# Reading an antibody interface on a plant ACT-like domain

The target is a plant bHLH transcription factor ACT-like domain-containing protein from the commelinids, and the sequence used here may be just one domain of it. The binding site spans two helical patches and an acidic loop, and the binder is an antibody Fv.

Target sequence: MSIIADASTYIKDLKQKIARLNQEIASAEDADNSPLVSVEALETGFLINVFVDNSSPGLLASILEAFDHLGLTVLEARASCTGTFRLEAVGGEADDEGLINAYAVEQAVLQAIRNYP

Starting Fv: VH: DVQLQESGPSLVKPSQTLSLTCSVTGDSVTRGQWSWIRKFPGNRLEYMGYVTRLGRTGYNPSLKSRISITRDTSKNQYYLDLNSVTTEDTATYYCANLFKAYWGQGTLVTVSA VL: DIVLTQSPATLSVTPGNSVSLSCRASQSISNTLHWYQQKSHESPRLLIKAASTLMSGIPSRFSGSGSGTDFTLSINSVETEDFGMYFCQQNVSLLATFGGGTKLEIK

Computed backbone of the complex, before any changes:
């Protein structure tokens, strides 16, 4: 019973955090700020949101290579590449004693965007 | 319980290739990023390079084309090859996963004629 | 390329006294700075992750502080087992880097 309740609470919390981050990204799009990368630490992983003004072929692959570099497992991902690029991803890490934090994830994603030709 | 163990020769002659093996137990070399680090006699640590889950590598520019890091997933091992060694390559070599703070016990390699 | 500069290179201390070790990053790394201890003939041991988070099993006399570019490792009431090398390390860039180390030795 507690496992089911814990999972339900976790999903609700994720949905609330995603909604908040999407509102922040929508405001940034209106303010003409790009690239925008938002990373929030979760209990067991990271919530990652990316916005880039101009979608380019291979940008998603470059970001996924950054996740590979960090050893993050992608649990969920949603990407949109119609004109602008948006990515919503949940990256998991099974061990909270790991040395990866939200800042490191943010920087790796920013580098992947900046180094993509 | 994760363990990393370095193995290879303790003595290498100048101009030869230094080759080391890291054997991993308790985790898979196909998970995360695996690195080689060395410690010189003056206690300076140098990050040498890595191999990722997808087989991508990155190397310290100071080692340039002399270094190669490879892996064998069927043996759960990854390897260091350092070409054209000199006495300045004398160091204790460690395999490590720096995102999990896993370290091998280290192996001293002496480069001497 | 993120350069980590540690000072001092050597610290001589009498057991029971307190010390502080400095690590400076060449650019901001937020709090993503890790501290290792390495005693003679041993592998590096992680003491503190993310500038201030004390690892399980590490004595409470160790503490870390700092963010951005300036970081400090503090040891209250140094014990004889604390002598050895101390390194800071970062994983923010594609290639990790280590500081040059501080040798903590008995006075």
């Amino acid at each position: 019973m507690s496992i089911i309740a814990d999972a339900s609470t976790y999903i609700k919390d994720l949905k609330q955090k995603i909604a908040r981050l999407n509102q922040e990204i929508a405001s940034a799009e209106d303010a003409d700020n790009s690239p925008l990368v938002s990373v929030e630490a979760l209990e067991t992983g990271f919530l990652i949101n990316v916005f880039v003004d101009n979608s380019s072929p291979g940008l998603l692959a470059s970001i996924l290579e950054a996740f590979d570099h960090l050893g993050l497992t992608v649990l969920e991902a949603r990407a949109s590449c119609t004109g602008t690029f948006r990515l919503e991803a949940v990256g998991g890490e099974a061990d909270d004693e790991g040395l990866i934090n939200a800042y490191a994830v943010e920087q790796a994603v920013l580098q992947a965007i900046r180094n993509y030709p | 319980d994760v363990q990393l163990q370095e193995s290879g020769p303790s003595l290498v002659k100048p101009s030869q290739t230094l080759s080391l093996t890291c054997s991993v137990t308790g985790d898979s070399v196909t998970r995360g990023q695996w690195s080689w680090i060395r410690k010189f006699p003056g206690n300076r640590l140098e990050y040498m390079g890595y191999v990722t889950r997808l087989g991508r590598t990155g190397y310290n520019p100071s080692l340039k084309s002399r270094i190669s890091i490879t892996r064998d997933t069927s043996k759960n091992q990854y390897y260091l090859d350092l070409n054209s060694v000199t006495t300045e390559d004398t160091a204790t070599y460690y395999c490590a996963n720096l995102f999990k703070a896993y370290w091998g016990q280290g192996t001293l390699v002496t480069v001497s004629a | 390329d993120i350069v980590l500069t540690q000072s001092p290179a050597t610290l001589s201390v009498t057991p029971g006294n307190s010390v502080s070790l400095s690590c400076r990053a060449s650019q901001s790394i937020s709090n993503t700075l890790h501290w290792y201890q390495q005693k003679s003939h041993e592998s590096p041991r992680l003491l503190i992750k993310a500038a201030s988070t004390l690892m399980s099993g590490i004595p409470s006399r160790f503490s870390g502080s700092g963010s951005g570019t300036d970081f400090t490792l503090s040891i209250n009431s140094v014990e004889t087992e604390d002598f050895g090398m101390y390194f800071c390390q970062q994983n923010v860039s594609l290639l990790a880097t280590f500081g040059g180390g501080t040798k903590l030795e008995i006075k």

One helical patch carries Glu65, Ala66, Asp68, His69 and Leu70, and the other Tyr103, Ala104 and Ala108. The loop runs from Glu93 to Asn101 and includes the hydrophobic pair Leu99 and Ile100.

Binder residues are marked HC (heavy chain) or LC (light chain), and unmarked residues belong to the target. Numbering is sequential along each chain and follows no antibody scheme. All structures and binding outcomes here are computed, not measured. Each design is built from and compared with the reference, meaning the best design up to that point, initially the starting Fv.

## Around Tyr103 and Asp68

The first substitution is LC p.Ser30Glu, in CDR-L1, where the serine rests against Tyr103. The model makes this design neither a tighter nor a looser binder than the reference. The glutamate lies against the same ring and finds no new partner, so the position seems to accept a longer polar side chain without profiting from it. The serine stays.

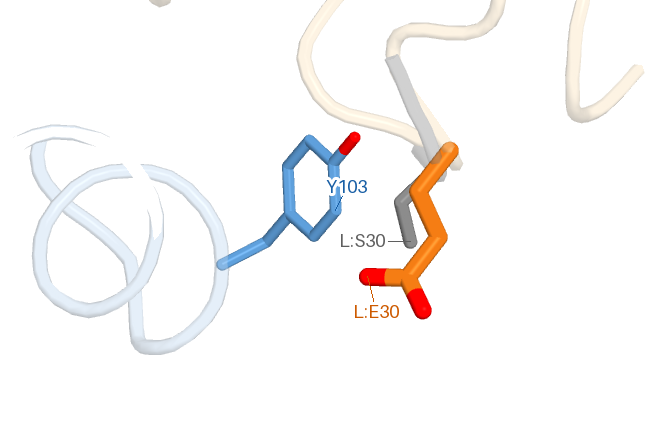
LC p.Ser30Glu beside target Tyr103, with the old side chain in gray, the new one in orange and target residues in blue. Dashes in these pictures mark polar contacts in a single prediction; only those that persist from model to model count as bonds in the text.

HC p.Leu54Asp replaces a CDR-H2 leucine that leans on Asp68 and hydrogen-bonds to it through the backbone. The predicted verdict is much weaker binding. The model cannot place this design reliably, so there are no new contacts to read. A reasonable guess is repulsion, since the substitution would put a carboxylate next to Asp68, with Glu65 nearby. The leucine is kept.

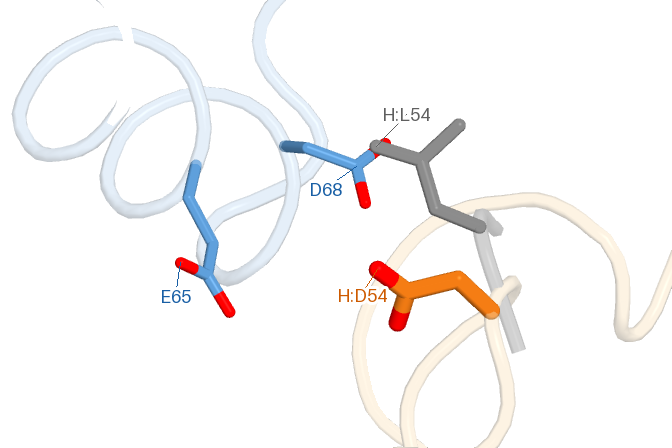
HC p.Leu54Asp with target Glu65 and Asp68.

LC p.Ile29Trp changes a CDR-L1 residue that only grazes Tyr103. Judged against the reference, the design's modelled hold is far looser, and again no trustworthy binding geometry emerges. This position in CDR-L1 commonly points inward and supports the loop, so a bulky indole may distort the surface offered to Tyr103. The reference is unchanged.

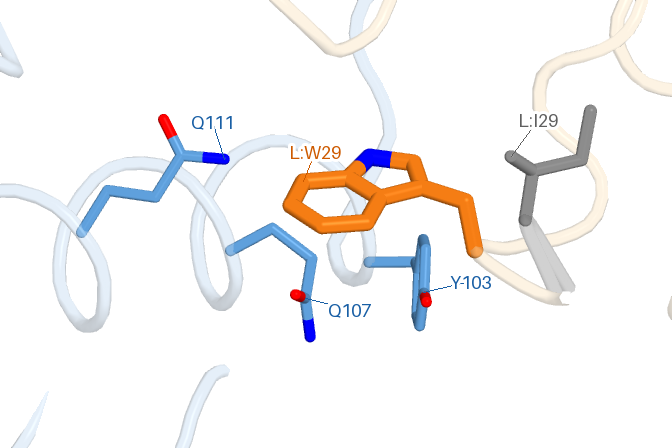
LC p.Ile29Trp, overlaid on the earlier design's pose, with target Tyr103, Gln107 and Gln111.

## The surface around His69 and Leu70

In CDR-L3, LC p.Leu94Tyr replaces a leucine that contacts His69 and makes a backbone hydrogen bond to it. This design is predicted to bind better and becomes the reference.

The tyrosine gives up that hydrogen bond but reaches Ala66, His69, Leu70 and Ala108, spanning both helical patches. Elsewhere, HC Thr52 and HC Arg56 close in on His69 and LC Thr32 gains a hydrogen bond to Asn101, while HC Gln33 loses its bond to the His69 side chain. The likely benefit is that a broad ring covers a largely nonpolar surface that leucine leaves open.

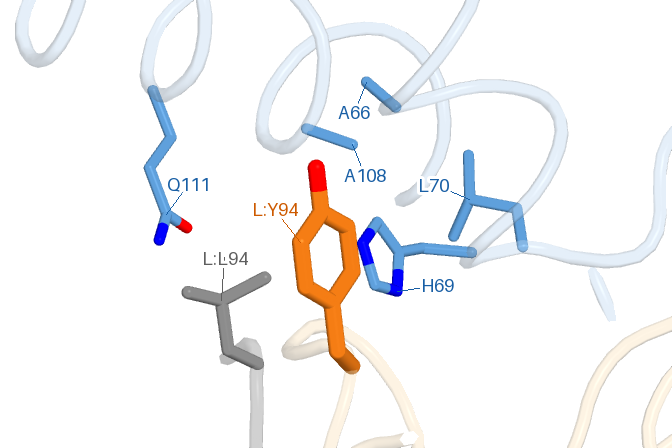
LC p.Leu94Tyr with target Ala66, His69, Leu70, Ala108 and Gln111.

HC p.Phe99His is in CDR-H3, where the phenylalanine sits against Leu70 and Ile100 and shares a backbone-to-backbone hydrogen bond with Leu99. The substitution likely makes a tighter binder, and it is carried forward. Histidine preserves all those interactions and adds a hydrogen bond to the Leu70 backbone. It appears to suit the spot because it is still a flat ring, yet can satisfy a polar backbone group that phenylalanine cannot.

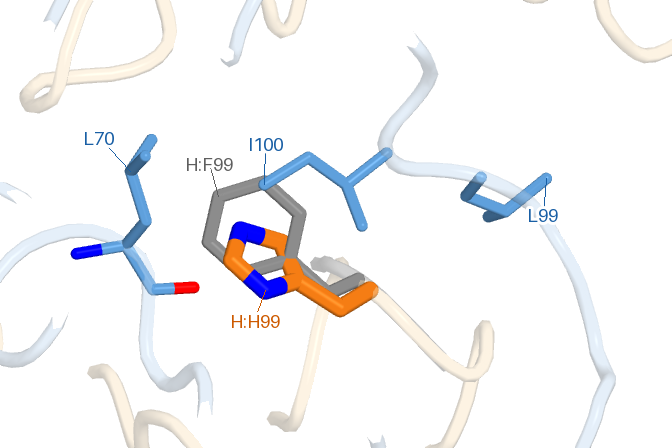
HC p.Phe99His with target Leu70, Leu99 and Ile100.

The next design combines HC p.Gly32Asn with LC p.Tyr94Ser. The CDR-H1 glycine lies at the fringe of Gly71 and Glu93, and the tyrosine covers Ala66, His69, Leu70 and Ala108. Computed binding worsens sharply, and neither substitution is kept.

The asparagine finds no consistent partner, and the serine offers only a backbone hydrogen bond to His69. HC Tyr50, HC Thr52 and HC Arg56 all lose interactions with His69, although HC Gln33 regains its bond. Removing the ring is a plausible cause, but this pair cannot separate that from the cost of replacing a loop glycine.

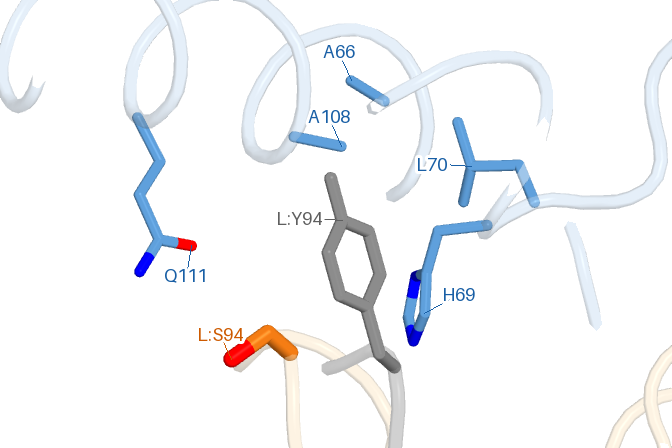
LC p.Tyr94Ser with target Ala66, His69, Leu70, Ala108 and Gln111.

## The acidic patches and the rim

HC p.Arg56Asp is paired with HC p.Lys100Leu. The CDR-H2 arginine forms salt bridges with Glu65 and Asp68 and lies against both of them and His69, while the CDR-H3 lysine only skims Glu93 and Asp95. Against the reference, the predicted grip is much looser.

HC Asp56 still touches His69 but now brings negative charge close to Glu65 and Asp68, and HC Leu100 rests on Asp95. Turning attraction into repulsion probably matters most, although the design also removes a positive charge near the acidic loop. Both original residues remain.

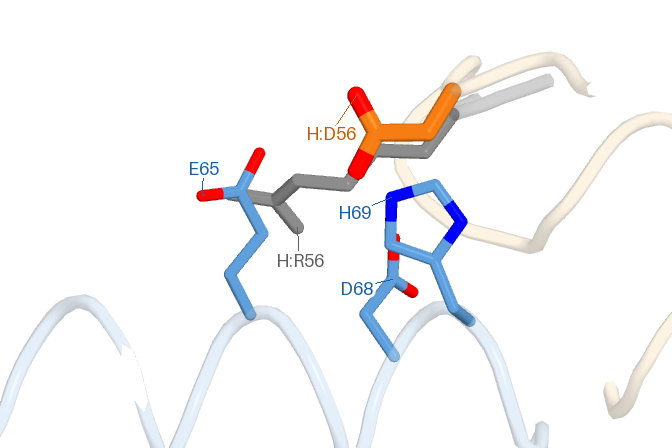
HC p.Arg56Asp with target Glu65, Asp68 and His69.

LC p.Asn31Asp alters a CDR-L1 residue that hydrogen-bonds to Asn101. In the model, it binds about as well as the reference. Aspartate has nearly the same shape and keeps the bond, which suggests that an added negative charge is tolerable when the partner is a neutral amide. The asparagine stays.

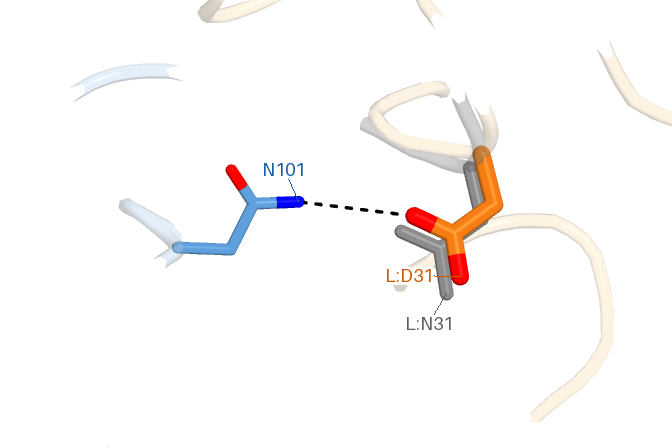
LC p.Asn31Asp with target Asn101.

LC p.Ser30Ile returns to the serine that lies against Tyr103. This substitution is expected to make a far looser binder and is dropped. Isoleucine still meets Tyr103, but farther away HC Arg56 loses its close packing with Asp68 and LC Tyr94 loses Leu70. The local contact does not explain so large an effect. Since glutamate is tolerated here, length alone is an unlikely cause, and a branched hydrophobic side chain may instead shift the loop or the docking angle.

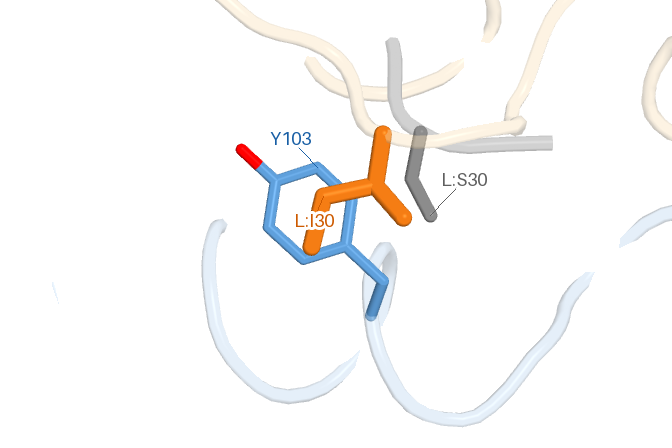
LC p.Ser30Ile with target Tyr103.

HC p.Tyr102Asn changes a CDR-H3 residue with no persistent contact to the target. The computed verdict is that binding holds steady. The asparagine makes no lasting contact either, so this position seems to lie outside the working interface. The reference keeps its tyrosine.

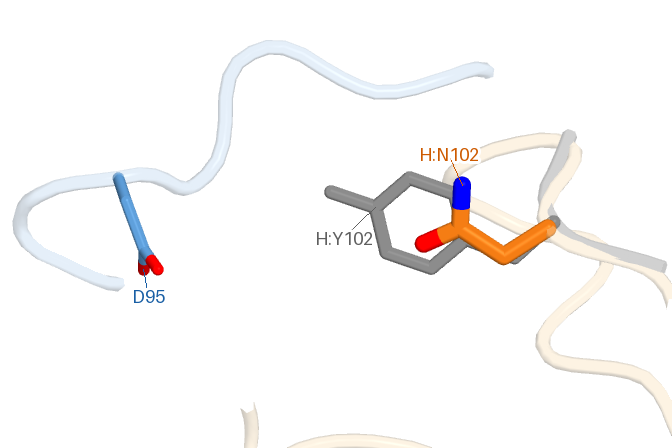
HC p.Tyr102Asn with target Asp95.

## The partners of His69 and Leu99

HC p.Tyr50Phe comes together with LC p.Asn91Asp. In the reference, the CDR-H2 tyrosine hydrogen-bonds to His69, and the CDR-L3 asparagine lightly brushes Leu99 and Ala104. The design's predicted hold is far weaker, and its placement is too uncertain to interpret. Phenylalanine lacks the tyrosine hydroxyl, and aspartate could bury a charge beside hydrophobic Leu99. Either or both could be responsible, and neither is retained.

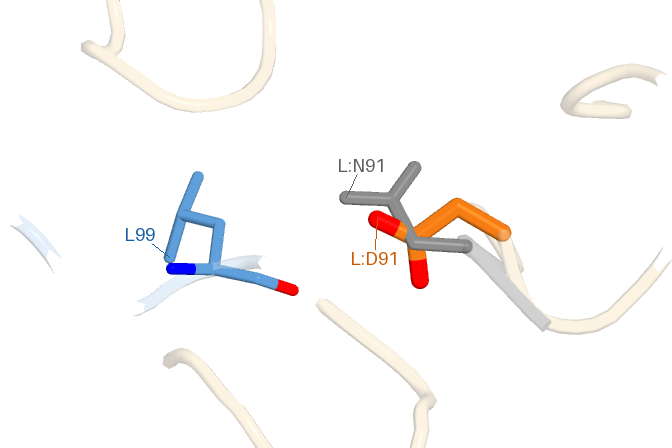
LC p.Asn91Asp, overlaid on the earlier design's pose, with target Leu99.

Another pair is HC p.Tyr50Trp with HC p.Thr52Gly. Alongside the tyrosine's bond to His69, the threonine hydrogen-bonds to Asp68 and sits against both Asp68 and His69. This design is predicted to bind much worse than the reference, and the model settles on no dependable complex. Tryptophan changes the ring's size and bonding geometry while glycine removes a side chain altogether, so the fit of CDR-H2 to this helix may be disturbed at both positions. The reference stands.

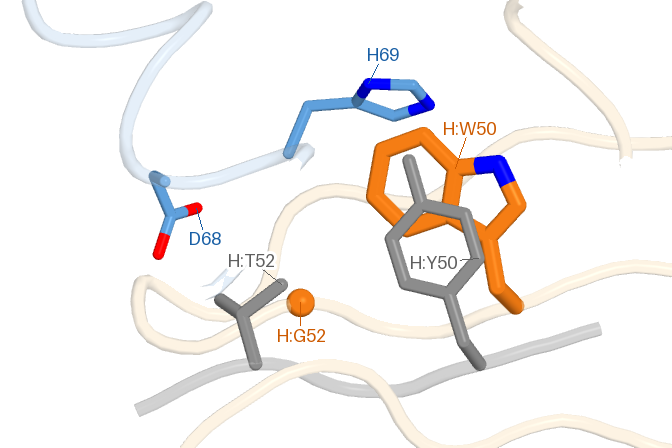
HC p.Tyr50Trp and HC p.Thr52Gly with target Asp68 and His69.

HC p.Tyr50Thr is combined with LC p.His34Leu, changing the tyrosine bonded to His69 and a CDR-L1 histidine nestled against Leu99. Together they likely make a much looser binder, and both are set aside.

The threonine has no stable target contact, and the leucine hardly reaches Leu99. HC Arg56 loses its Glu65 salt bridge and its packing with Asp68 and His69. New contacts from HC Gln33 to His69 and Gly71, and a hydrogen bond from HC Arg53 to Thr73, apparently do not compensate. The heavy chain seems to shift, though neither substitution can be blamed individually.

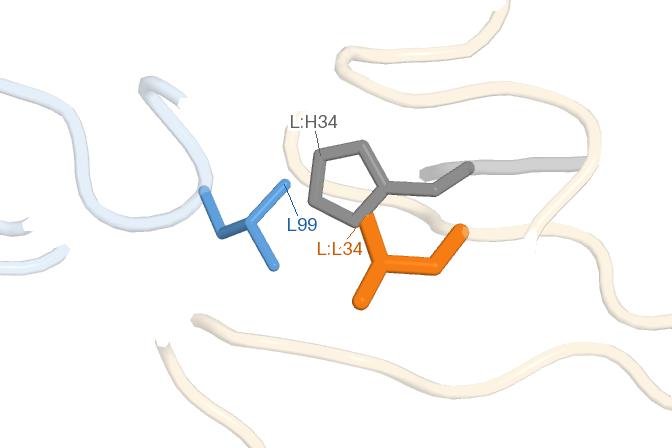
LC p.His34Leu with target Leu99.

HC p.Tyr50Ile changes only the tyrosine that hydrogen-bonds to His69. The modelled verdict is a large loss of binding, so the tyrosine stays.

Isoleucine makes only glancing contact with His69, and HC Arg56 again loses the Glu65 salt bridge and its packing with Asp68 and His69. Backbone hydrogen bonds appear from HC Thr57 to His69 and from HC His99 to Glu97, without rescuing the design. This single substitution suggests that the tyrosine both anchors His69 and helps hold HC Arg56 in position. That fits the paired designs too, although none isolates the hydroxyl from the ring.

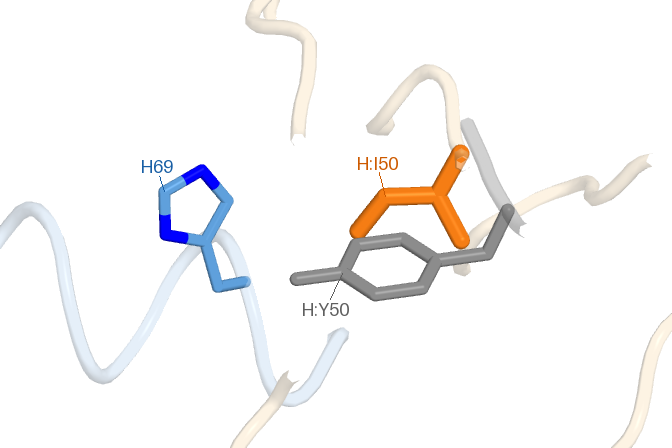
HC p.Tyr50Ile with target His69.

LC p.Tyr94Met replaces the ring that spans Ala66, His69, Leu70 and Ala108. Compared with the reference, its computed hold is looser, and it is not adopted. Methionine behaves much like the original leucine, touching His69 and bonding to it through the backbone. HC Gln33 recovers its His69 bond, but HC Thr52 slips off His69 and HC Arg56 packs against neither Asp68 nor His69. Leucine, serine and methionine all miss the wider surface, which suggests that the breadth of tyrosine matters more than hydrophobicity alone.

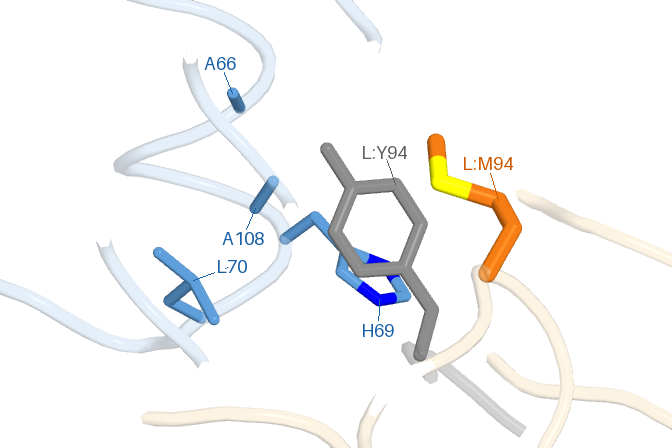
LC p.Tyr94Met with target Ala66, His69, Leu70 and Ala108.

## Beside Asp68 and along the Glu93–Asn101 loop

HC p.Leu54Phe is paired with LC p.Thr32Gly. The leucine contacts Asp68 and bonds to it through the backbone, while the CDR-L1 threonine sits against Asn101 and hydrogen-bonds to it. The pair is predicted to bind better, and this design becomes the reference.

Phenylalanine lies against Asp68 without the backbone bond, and glycine retains only a trace of contact with Asn101. HC Arg31 gains a salt bridge to Glu93, LC Asn91 meets Ile100, and LC Val92 trades Gln107 for Ala104. HC His99 loses its backbone bond to Leu99. Removing the threonine side chain may let the light chain settle closer, or the phenyl ring may supply a better neutral surface beside Asp68. The gain can only be assigned to the pair.

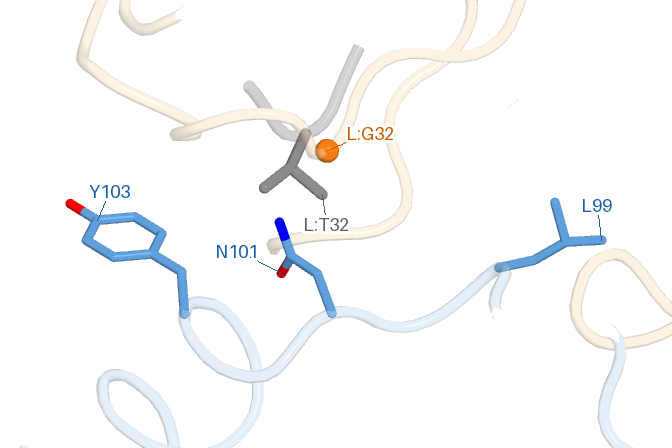
LC p.Thr32Gly with target Leu99, Asn101 and Tyr103.

HC p.Arg31Gly removes a CDR-H1 side chain that forms salt bridges with Glu93 and Asp95. The model makes this design neither tighter nor looser than the reference. Glycine is only marginally in contact with Glu93, and HC Phe54 picks up a backbone hydrogen bond to Asp68. The salt bridges may be worth little because water competes for them, or the new bond may offset their loss. The arginine is retained.

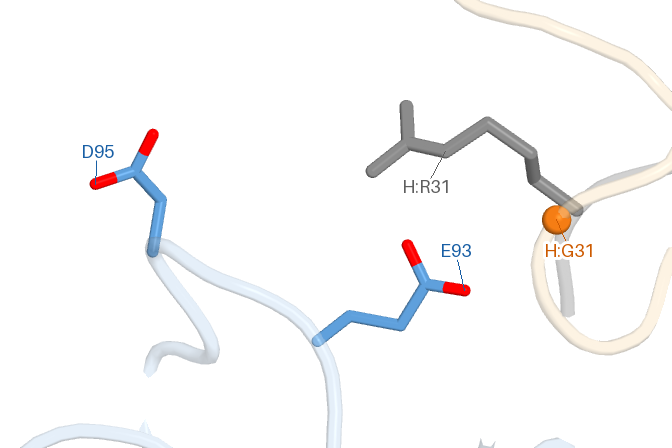
HC p.Arg31Gly with target Glu93 and Asp95.

## What this target wants from a binder

The best design overall carries LC p.Leu94Tyr, HC p.Phe99His, HC p.Leu54Phe and LC p.Thr32Gly. It is predicted to bind far better than the starting Fv, and its interface is modelled with confidence.

Final Fv: VH: DVQLQESGPSLVKPSQTLSLTCSVTGDSVTRGQWSWIRKFPGNRLEYMGYVTRFGRTGYNPSLKSRISITRDTSKNQYYLDLNSVTTEDTATYYCANLHKAYWGQGTLVTVSA VL: DIVLTQSPATLSVTPGNSVSLSCRASQSISNGLHWYQQKSHESPRLLIKAASTLMSGIPSRFSGSGSGTDFTLSINSVETEDFGMYFCQQNVSYLATFGGGTKLEIK

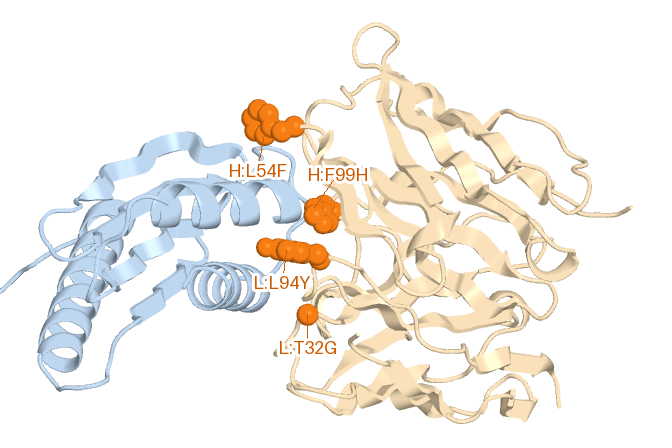
The whole final complex, with the target in pale blue, the binder in pale orange and side chains that differ from the start as orange spheres.

The predictions favor a binder organized around His69 and Leu70. That means tyrosine at HC 50 to hydrogen-bond to His69, a broad ring such as tyrosine at LC 94 to bridge toward Ala108, and histidine at HC 99 to combine contact with Ile100 and a bond to the Leu70 backbone.

Near Glu65 and Asp68, they favor positive or neutral partners: arginine at HC 56, hydrogen-bonding threonine at HC 52 and an uncharged, hydrophobic residue at HC 54. The evidence for HC 52 and HC 56 comes from paired substitutions, and phenylalanine at HC 54 is supported only together with glycine at LC 32. In the best model, LC His34, LC Leu46, LC Lys49 and LC Asn91 surround Leu99, although none is tested alone.

There is more freedom at HC 31, HC 102 and LC 31, and LC 30 accepts serine or glutamate. The predictions argue against acidic residues facing Glu65 and Asp68, against giving up the tyrosines at HC 50 and LC 94, and against tryptophan at LC 29 or isoleucine at LC 30.